Q: What is the starting design, and how does it sit on its target? These are the sequences.

The target, a DUF4440 domain-containing protein from the Chryseobacterium group: MGSIKLLDAYLQDNDEKIVDILQPDVSFGHSNGWIQSFEDFKKDFSSKKVTYREIQQTELSEIKKYKNTVSIRRKIKVSGTYKNQDFEMKLALLEIWIRKNAVWKLWSRQSVEIKP

The starting antibody Fv: VH: QITLKESGPTLVKPTQTLTLTCTFSGFSDSLGISGASWIRQPPGKALEWLASIYAGGSKYNNPSLKSRLTVTKDTSKNQVVLTMTNMDPVDTATYYCARTLPVSRFSSILEIWGQGTLVTVSS VL: DIQMTQSPSSLSTSVGDRVTITCRASQDIDDDLAWYQQKPGKAPKLLIYAASTLQSGVASRFSGSGSGTDFTFTISSLQPEDVATYFCQQSIFNRFTFGQGTKLEIK

Predicted starting complex, target first:
């Protein structure tokens, strides 16, 4: 729960501490089917190819635990810039978090745009 | 090697609905993994994007034609179908389908194109 | 909508010459630009994507450069088989727009 708020805060603040809550083999799937690797994410994040002005969680619909793994389904409204152009969209998210050494880290996220 | 082939009528009358099918061949799971786009080229004119459908089912239509276009896919048949309503003589063009690969969260390339099919709209 | 403007609309030159075609975007598209070759009676073929990345299997005489709004496509030494129409294309925010094309001929 706290790690989700940290993720969104780090994204909004462009805070490089975000790497501390990501698995080294994390991947981010996008609506068009692009799978963004950890290295792709770090490159885009540090270069500010994408920035997030606001991330608002609008729904937390499911939390499932199994041992040291948590599966979360939530919806967010997000605004920001991509390649210096403004965007605003709603996303449905599936996030997989793994606990290792008492630290929860994001292992996978799939996002799907809600409504064209 | 992946290949794409467009099929459907080559002549339609004004007001009719056009249905075109794009068939992928060359490996068994092509539409489960990749997207497809429809593009047209009127004689002597520029290419115009019509619609895209991606592996996960996300769809995007050209907003200037939005209510006229429907794109669907059937991964079991490796087919993508374009439906375009209320055809008009200005819609006469060669219609292409293309394999669409995302290269970023908001950008894609048209990696492999079909040969195209000329559709004439005439009374 | 982002509009793509190509220059020139046609070009006639000799084998071995350097060919340059430009494409201008109406808005900053960073490096989200691709170049296609369409030979007469055939489907378009992808040559270059991400402004400067050569597609696999494409001859090294083809190159691309630019970012933002101004992009250049170059053939370092024109060959007879390069007679075609060349198009630029952008796809930011999942919308594709194309340049009007440049028809290349050999004298």
């Amino acid at each position: 729960m706290g790690s989700i708020k940290l993720l969104d805060a780090y994204l909004q603040d462009n805070d490089e501490k975000i790497v501390d809550i990501l698995q080294p083999d994390v991947s981010f799937g996008h609506s068009n089917g692009w799978i963004q690797s950890f290295e792709d994410f770090k490159k885009d994040f540090s270069s500010k190819k994408v920035t997030y002005r606001e991330i608002q969680q609008t729904e937390l619909s499911e939390i499932k635990k199994y041992k040291n793994t948590v599966s979360i389904r939530r919806k967010i409204k997000v605004s920001g810039t991509y390649k210096n152009q403004d965007f605003e969209m709603k996303l449905a998210l599936l996030e997989i978090w793994i606990r290792k050494n008492a630290v929860w880290k994001l292992w996978s996220r799939q996002s799907v745009e809600i409504k064209p | 090697q992946i290949t794409l082939k467009e099929s459907g009528p080559t002549l339609v009358k004004p007001t009719q609905t056009l249905t075109l099918t794009c068939t992928f061949s060359g490996f068994s799971d092509s539409l489960g993994i990749s997207g497809a786009s429809w593009i047209r080229q009127p004689p002597g004119k520029a290419l115009e994007w019509l619609a895209s459908i991606y592996a996960g089912g996300s769809k995007y239509n050209n907003p200037s034609l939005k209510s006229r276009l429907t794109v669907t896919k059937d991964t079991s048949k490796n087919q993508v179908v374009l439906t375009m309503t209320n055809m008009d003589p200005v819609d006469t063009a060669t219609y292409y389908c293309a394999r669409t690969l995302p290269v970023s969260r908001f950008s894609s390339i048209l990696e492999i194109w079909g040969q195209g099919t000329l559709v004439t709209v005439s009374s | 909508d982002i509009q793509m403007t190509q220059s020139p609309s046609s070009l006639s030159t000799s084998v071995g010459d350097r060919v340059t075609i430009t494409c201008r975007a109406s808005q900053d598209i960073d490096d989200d630009l691709a170049w296609y070759q369409q030979k007469p009676g055939k489907a378009p073929k992808l040559l270059i994507y991400a402004a400067s990345t050569l597609q696999s299997g494409v001859a090294s005489r083809f190159s691309g450069s630019g970012s933002g709004t101004d992009f250049t496509f170059t053939i370092s030494s024109l060959q007879p088989e390069d007679v075609a129409t060349y198009f630029c294309q952008q796809s930011i925010f999942n919308r594709f727009t194309f340049g009007q094309g440049t028809k290349l001929e050999i004298k």

A: Every structure and outcome here is a prediction, untested by experiment. Numbering runs sequentially along each chain, and binder residues are marked VH or VL. CDR-H3 lies against target N32, W34 and Y82, while CDR-H2 reaches target S31, N32 and E113. CDR-L1 aspartates form salt bridges with target K83, and CDR-L3 covers target Y82 and its neighbours.

Q: Good or bad for binding: VH P102H and S108N with VL D28K?

A: Very bad, by prediction. Originally, VH P102 rests against target N32, G33 and W34, VH S108 grazes N32, and the VL D28 backbone hydrogen-bonds to target Q85. The variant cannot be placed reliably on the target, so no new contacts explain the drop. The starting design remains the reference.

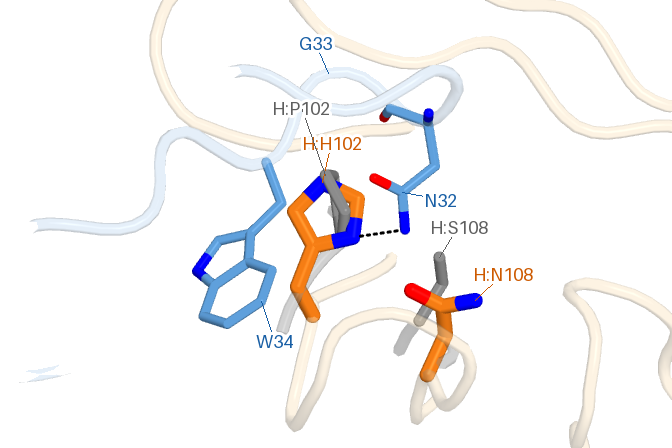
VH P102H and S108N near target N32, G33 and W34, with old side chains gray, new ones orange and target residues blue. These views use one predicted model apiece and draw its polar contacts as dashes; some don't hold up in repeat predictions, and the text doesn't count them.

Q: Does VH S58T with R105Q impair binding?

A: No, it improves predicted binding, and this variant becomes the reference. VH T58 keeps serine's hydrogen bond to the target S31 backbone and adds packing there. VH Q105 holds on to target H30, N32 and W34, but gives up arginine's contacts with Q36, V50, Y52 and Y82. Threonine's extra methyl may help, as may removing a partly buried charge, but neither mutation is tested alone.

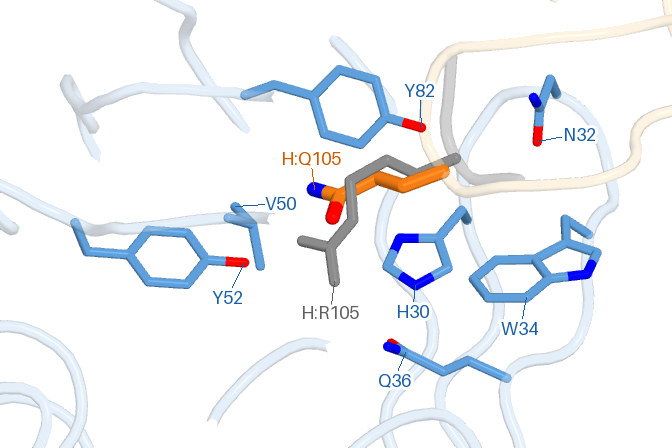
VH R105Q among target H30, N32, W34, Q36, V50, Y52 and Y82.

Q: Is the variant with VH K59E and P102V predicted to bind more strongly?

A: No, it appears to bind more weakly and is dropped. VH 59 bonds to target K115 through its backbone either way, and valine touches target N32 and W34 as proline does. The contacts do not explain the loss, though proline's ring may help hold the loop in shape.

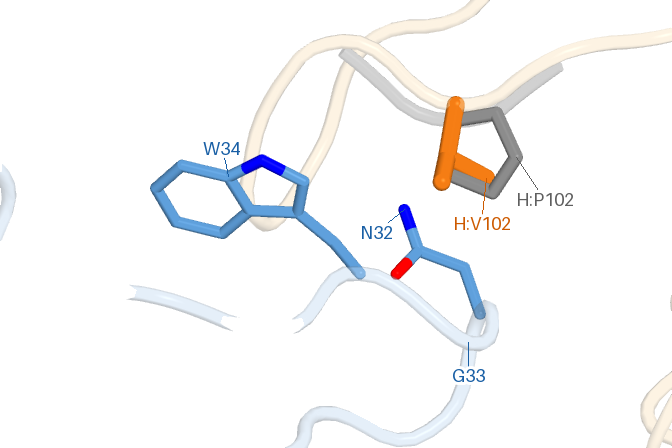
VH P102V beside target N32, G33 and W34.

Q: In deciding what to keep, should we expect VH S104V to bind worse than the reference?

A: Yes, it is predicted to be far worse. The backbone bond to target N32 survives, but valine has no hydroxyl to bond with target Y82. This lone mutation suggests that the site suits a small polar side chain better than a branched, nonpolar one.

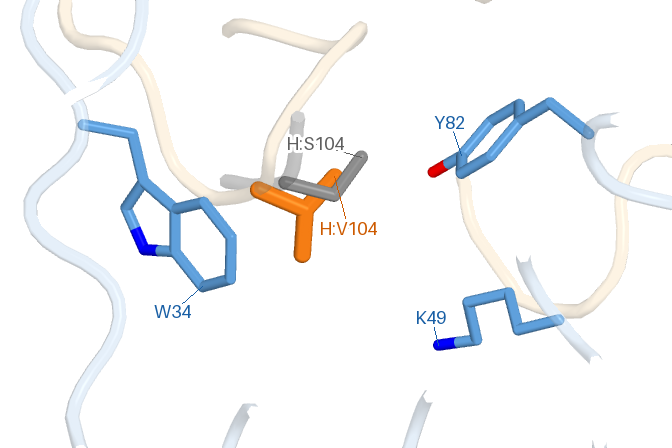
VH S104V with target W34, K49 and Y82.

Q: Is VL F93Y good or bad for binding?

A: Bad, as modelled. Phenylalanine lies against target Y82, Q85 and F87. Tyrosine stays on Q85 and bonds to its backbone, but leaves both aromatic residues. The new hydrogen bond apparently does not repay the lost hydrophobic contact.

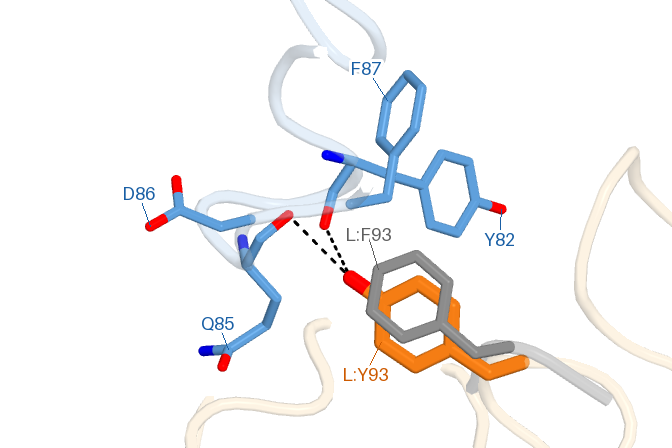
VL F93Y near target Y82, Q85, D86 and F87.

Q: Does VL F93L impair binding?

A: No, predicted binding improves, and leucine joins the reference. It keeps target Y82 and Q85 while letting go of F87. Elsewhere, VL D30 and D32 lose their salt bridges to target K83, and VL N94 loses its bond to target N32, so the contacts alone do not explain the gain. Comparison with tyrosine suggests that nonpolar contact with Y82 matters more here than having a ring.

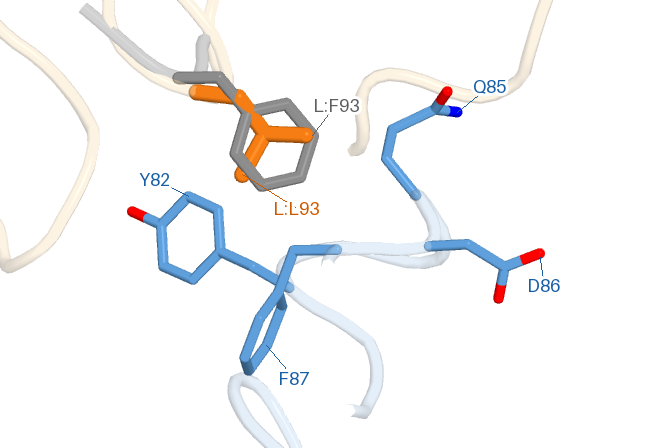
VL F93L near target Y82, Q85, D86 and F87.

Q: Is the variant with VH I33K, G56F and K59E predicted to bind more strongly?

A: Yes, it appears to, and all three mutations carry forward. VH 33 has no lasting target contact before or after, and VH 59 keeps its backbone bond to target K115. VH F56 reaches target G33 and Q110, which glycine leaves uncovered. That added surface is a plausible cause, though its effect is not isolated.

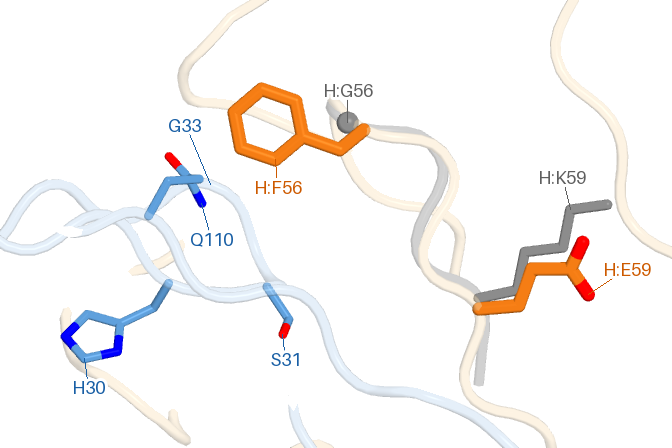
VH G56F and K59E with target H30, S31, G33 and Q110.

Q: Should VH G57D with VL N94E bind worse than the reference?

A: No, it is expected to bind better and becomes the new reference. Neither residue at VH 57 engages the target steadily. VL E94 hydrogen-bonds to target N32, which the shorter asparagine only brushes. Meanwhile, VH F56 trades target G33 for V112, VL D30 regains its salt bridge to target K83, and VL D28 loses its bonds to target N84 and Q85. Glutamate's reach may help, but either mutation could contribute.

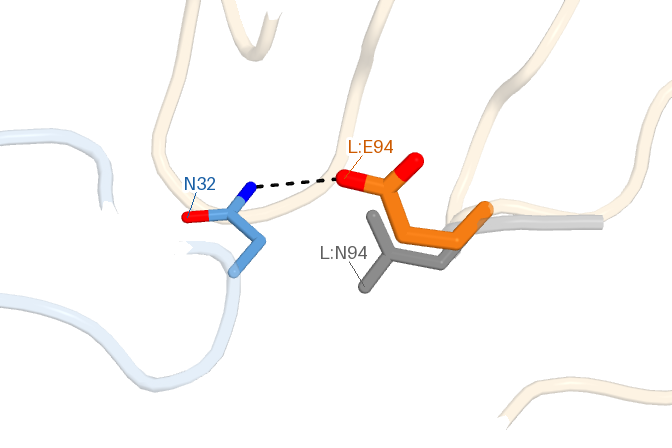
VL N94E beside target N32.

Q: Good or bad for binding: VH S104W with VL I92M?

A: Very bad, according to the prediction. Tryptophan keeps the backbone bond to target N32 and leans on W34 and K49, but loses serine's bond to Y82. Methionine covers target Y82, K83 and Q85 as isoleucine does. The parallel with VH S104V points to the loss of serine as the likelier cause.

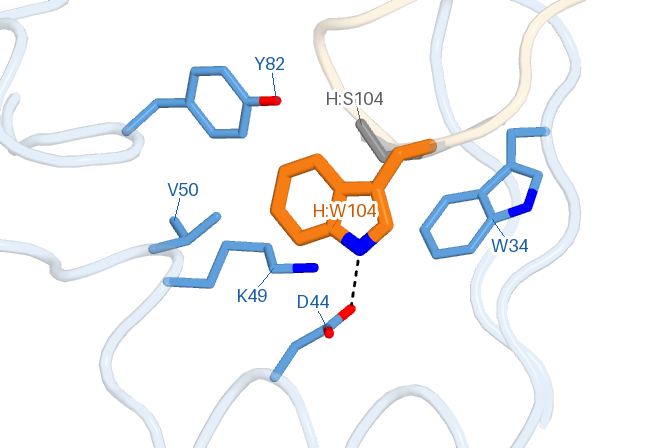
VH S104W among target W34, D44, K49, V50 and Y82.

Q: Does VH F56H with P102V impair binding?

A: Yes, predicted binding is severely impaired. Histidine replaces phenylalanine's packing against target S31, Q110 and V112 with a hydrogen bond to Q110. Valine again preserves proline's contacts with target N32 and W34. A smaller, more polar ring may cover the V112 patch poorly, although valine may share the blame.

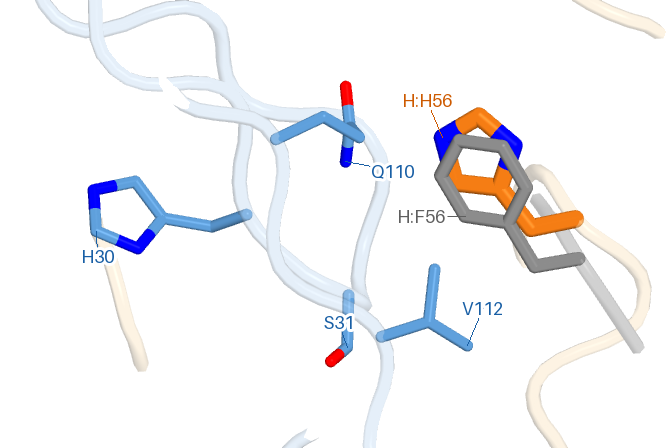
VH F56H with target H30, S31, Q110 and V112.

Q: Is VH P102V with VL E94L predicted to bind more strongly?

A: No, it appears weaker. Valine still meets target N32 and W34, but leucine's side chain cannot reproduce glutamate's hydrogen bond and only skims N32. VL D28 recovers its bonds to target N84 and Q85 without rescuing the variant. Every variant with VH P102V fares worse, though the mutation never appears alone.

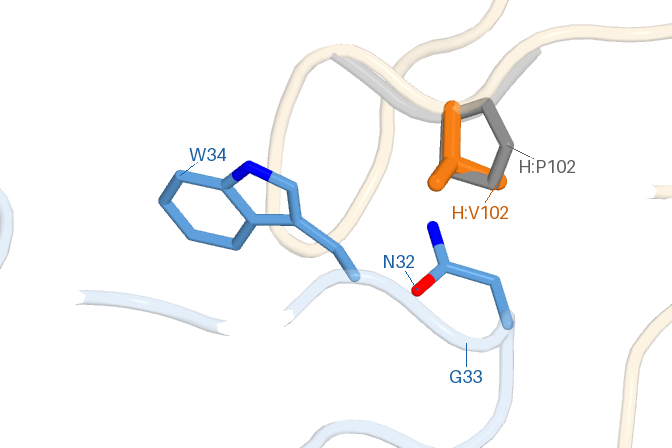
VH P102V beside target N32, G33 and W34.

Q: Should we expect VL I92M alone to bind worse than the reference?

A: No, it is predicted to be about the same, and isoleucine stays. Both side chains lie against target Y82, K83 and Q85. Changes elsewhere seem to balance, with VH Q105 gaining target V50, for example, and VH Y60 losing its bond to target E113. This tolerance further implicates VH S104W in the earlier pairing.

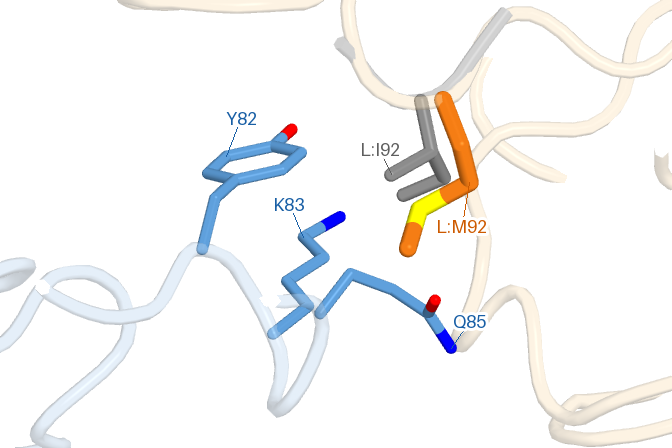
VL I92M against target Y82, K83 and Q85.

Q: Are VH T58N and Q105V with VL L93M good or bad for binding?

A: Neither, as computed, so the reference stands. Asparagine loses threonine's bond and close fit to target S31. Valine retains target H30, N32 and W34 and adds V50 and Y82, but lacks the Y52 bond that glutamine makes in the current reference. Methionine, like leucine, touches target Y82 and Q85. Added hydrophobic contact may offset the lost hydrogen bonds.

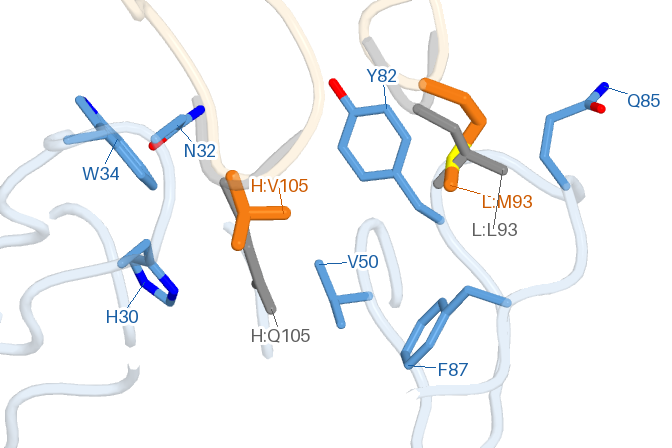
VH Q105V and VL L93M with target H30, N32, W34, V50, Y82, Q85 and F87.

Q: Does VH V103M with Q105V impair binding?

A: Yes, modelled binding is impaired. VH 103 only grazes target W34 with either side chain. VH V105 again loses the target Y52 bond and gains Y82, this time without V50. That trade may be poorer, or methionine may disturb the loop, and the contacts cannot settle which.

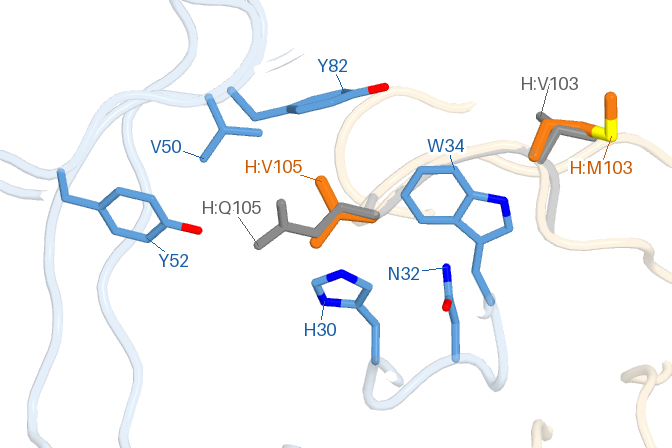
VH Q105V and V103M among target H30, N32, W34, V50, Y52 and Y82.

Q: Is the variant with VH F56G, S104N and F106W predicted to bind more strongly?

A: No, it appears to bind more weakly. Glycine gives up phenylalanine's contacts with target S31, Q110 and V112. Asparagine keeps serine's bonds to target N32 and Y82, adds one to D44 and touches W34. Tryptophan meets target Y82, F87 and M89 just as VH F106 does. Removing the VH F56 ring is a plausible cost, but it is not isolated, and VL D30 also loses its salt bridge to target K83.

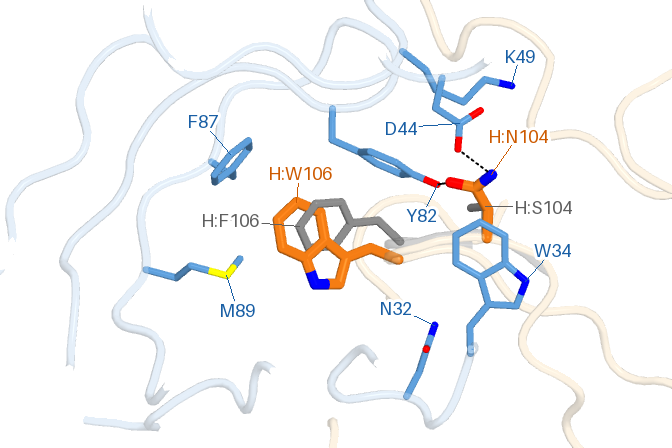
VH F106W and S104N with target N32, W34, D44, K49, Y82, F87 and M89.

Q: Which design comes out best overall?

A: The one carrying VH I33K, G56F, G57D, S58T, K59E and R105Q with VL F93L and N94E. It is predicted to bind far better than the start, and its interface is modelled with confidence.

Its sequence: VH: QITLKESGPTLVKPTQTLTLTCTFSGFSDSLGKSGASWIRQPPGKALEWLASIYAFDTEYNNPSLKSRLTVTKDTSKNQVVLTMTNMDPVDTATYYCARTLPVSQFSSILEIWGQGTLVTVSS VL: DIQMTQSPSSLSTSVGDRVTITCRASQDIDDDLAWYQQKPGKAPKLLIYAASTLQSGVASRFSGSGSGTDFTFTISSLQPEDVATYFCQQSILERFTFGQGTKLEIK

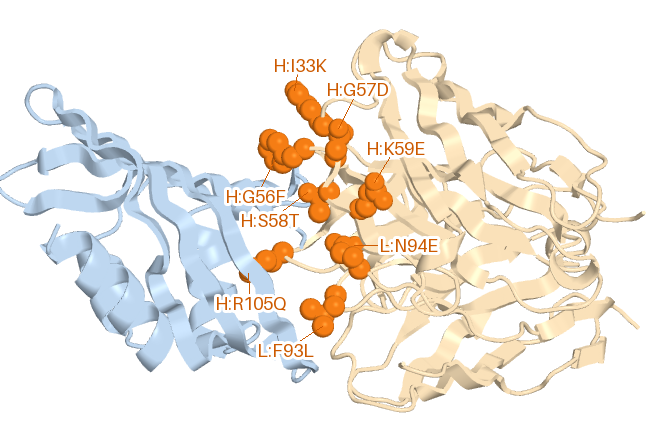
The whole final complex, with the target pale blue, the binder pale orange and side chains that differ from the start as orange spheres.

Q: What does this target want from a binder?

A: The predictions favor a CDR-H3 whose backbone bonds to target N32, with proline at VH 102, a small polar serine at VH 104 bonding to target Y82, and an aromatic VH 106 against target Y82, F87 and M89. As parts of combined changes, they favor VH Q105 beside target H30 and W34, VH T58 at target S31, the hydrophobic VH F56 over target Q110 and V112, and VL E94 accepting a hydrogen bond from target N32.

Around target Y82, K83 and Q85, the favored design keeps its CDR-L1 aspartates and has nonpolar side chains at VL 92 and 93, with leucine preferred to either ring tried at 93. The predictions argue against valine or tryptophan at VH 104 and tyrosine at VL 93 and, less certainly, against replacing VH P102 or F56.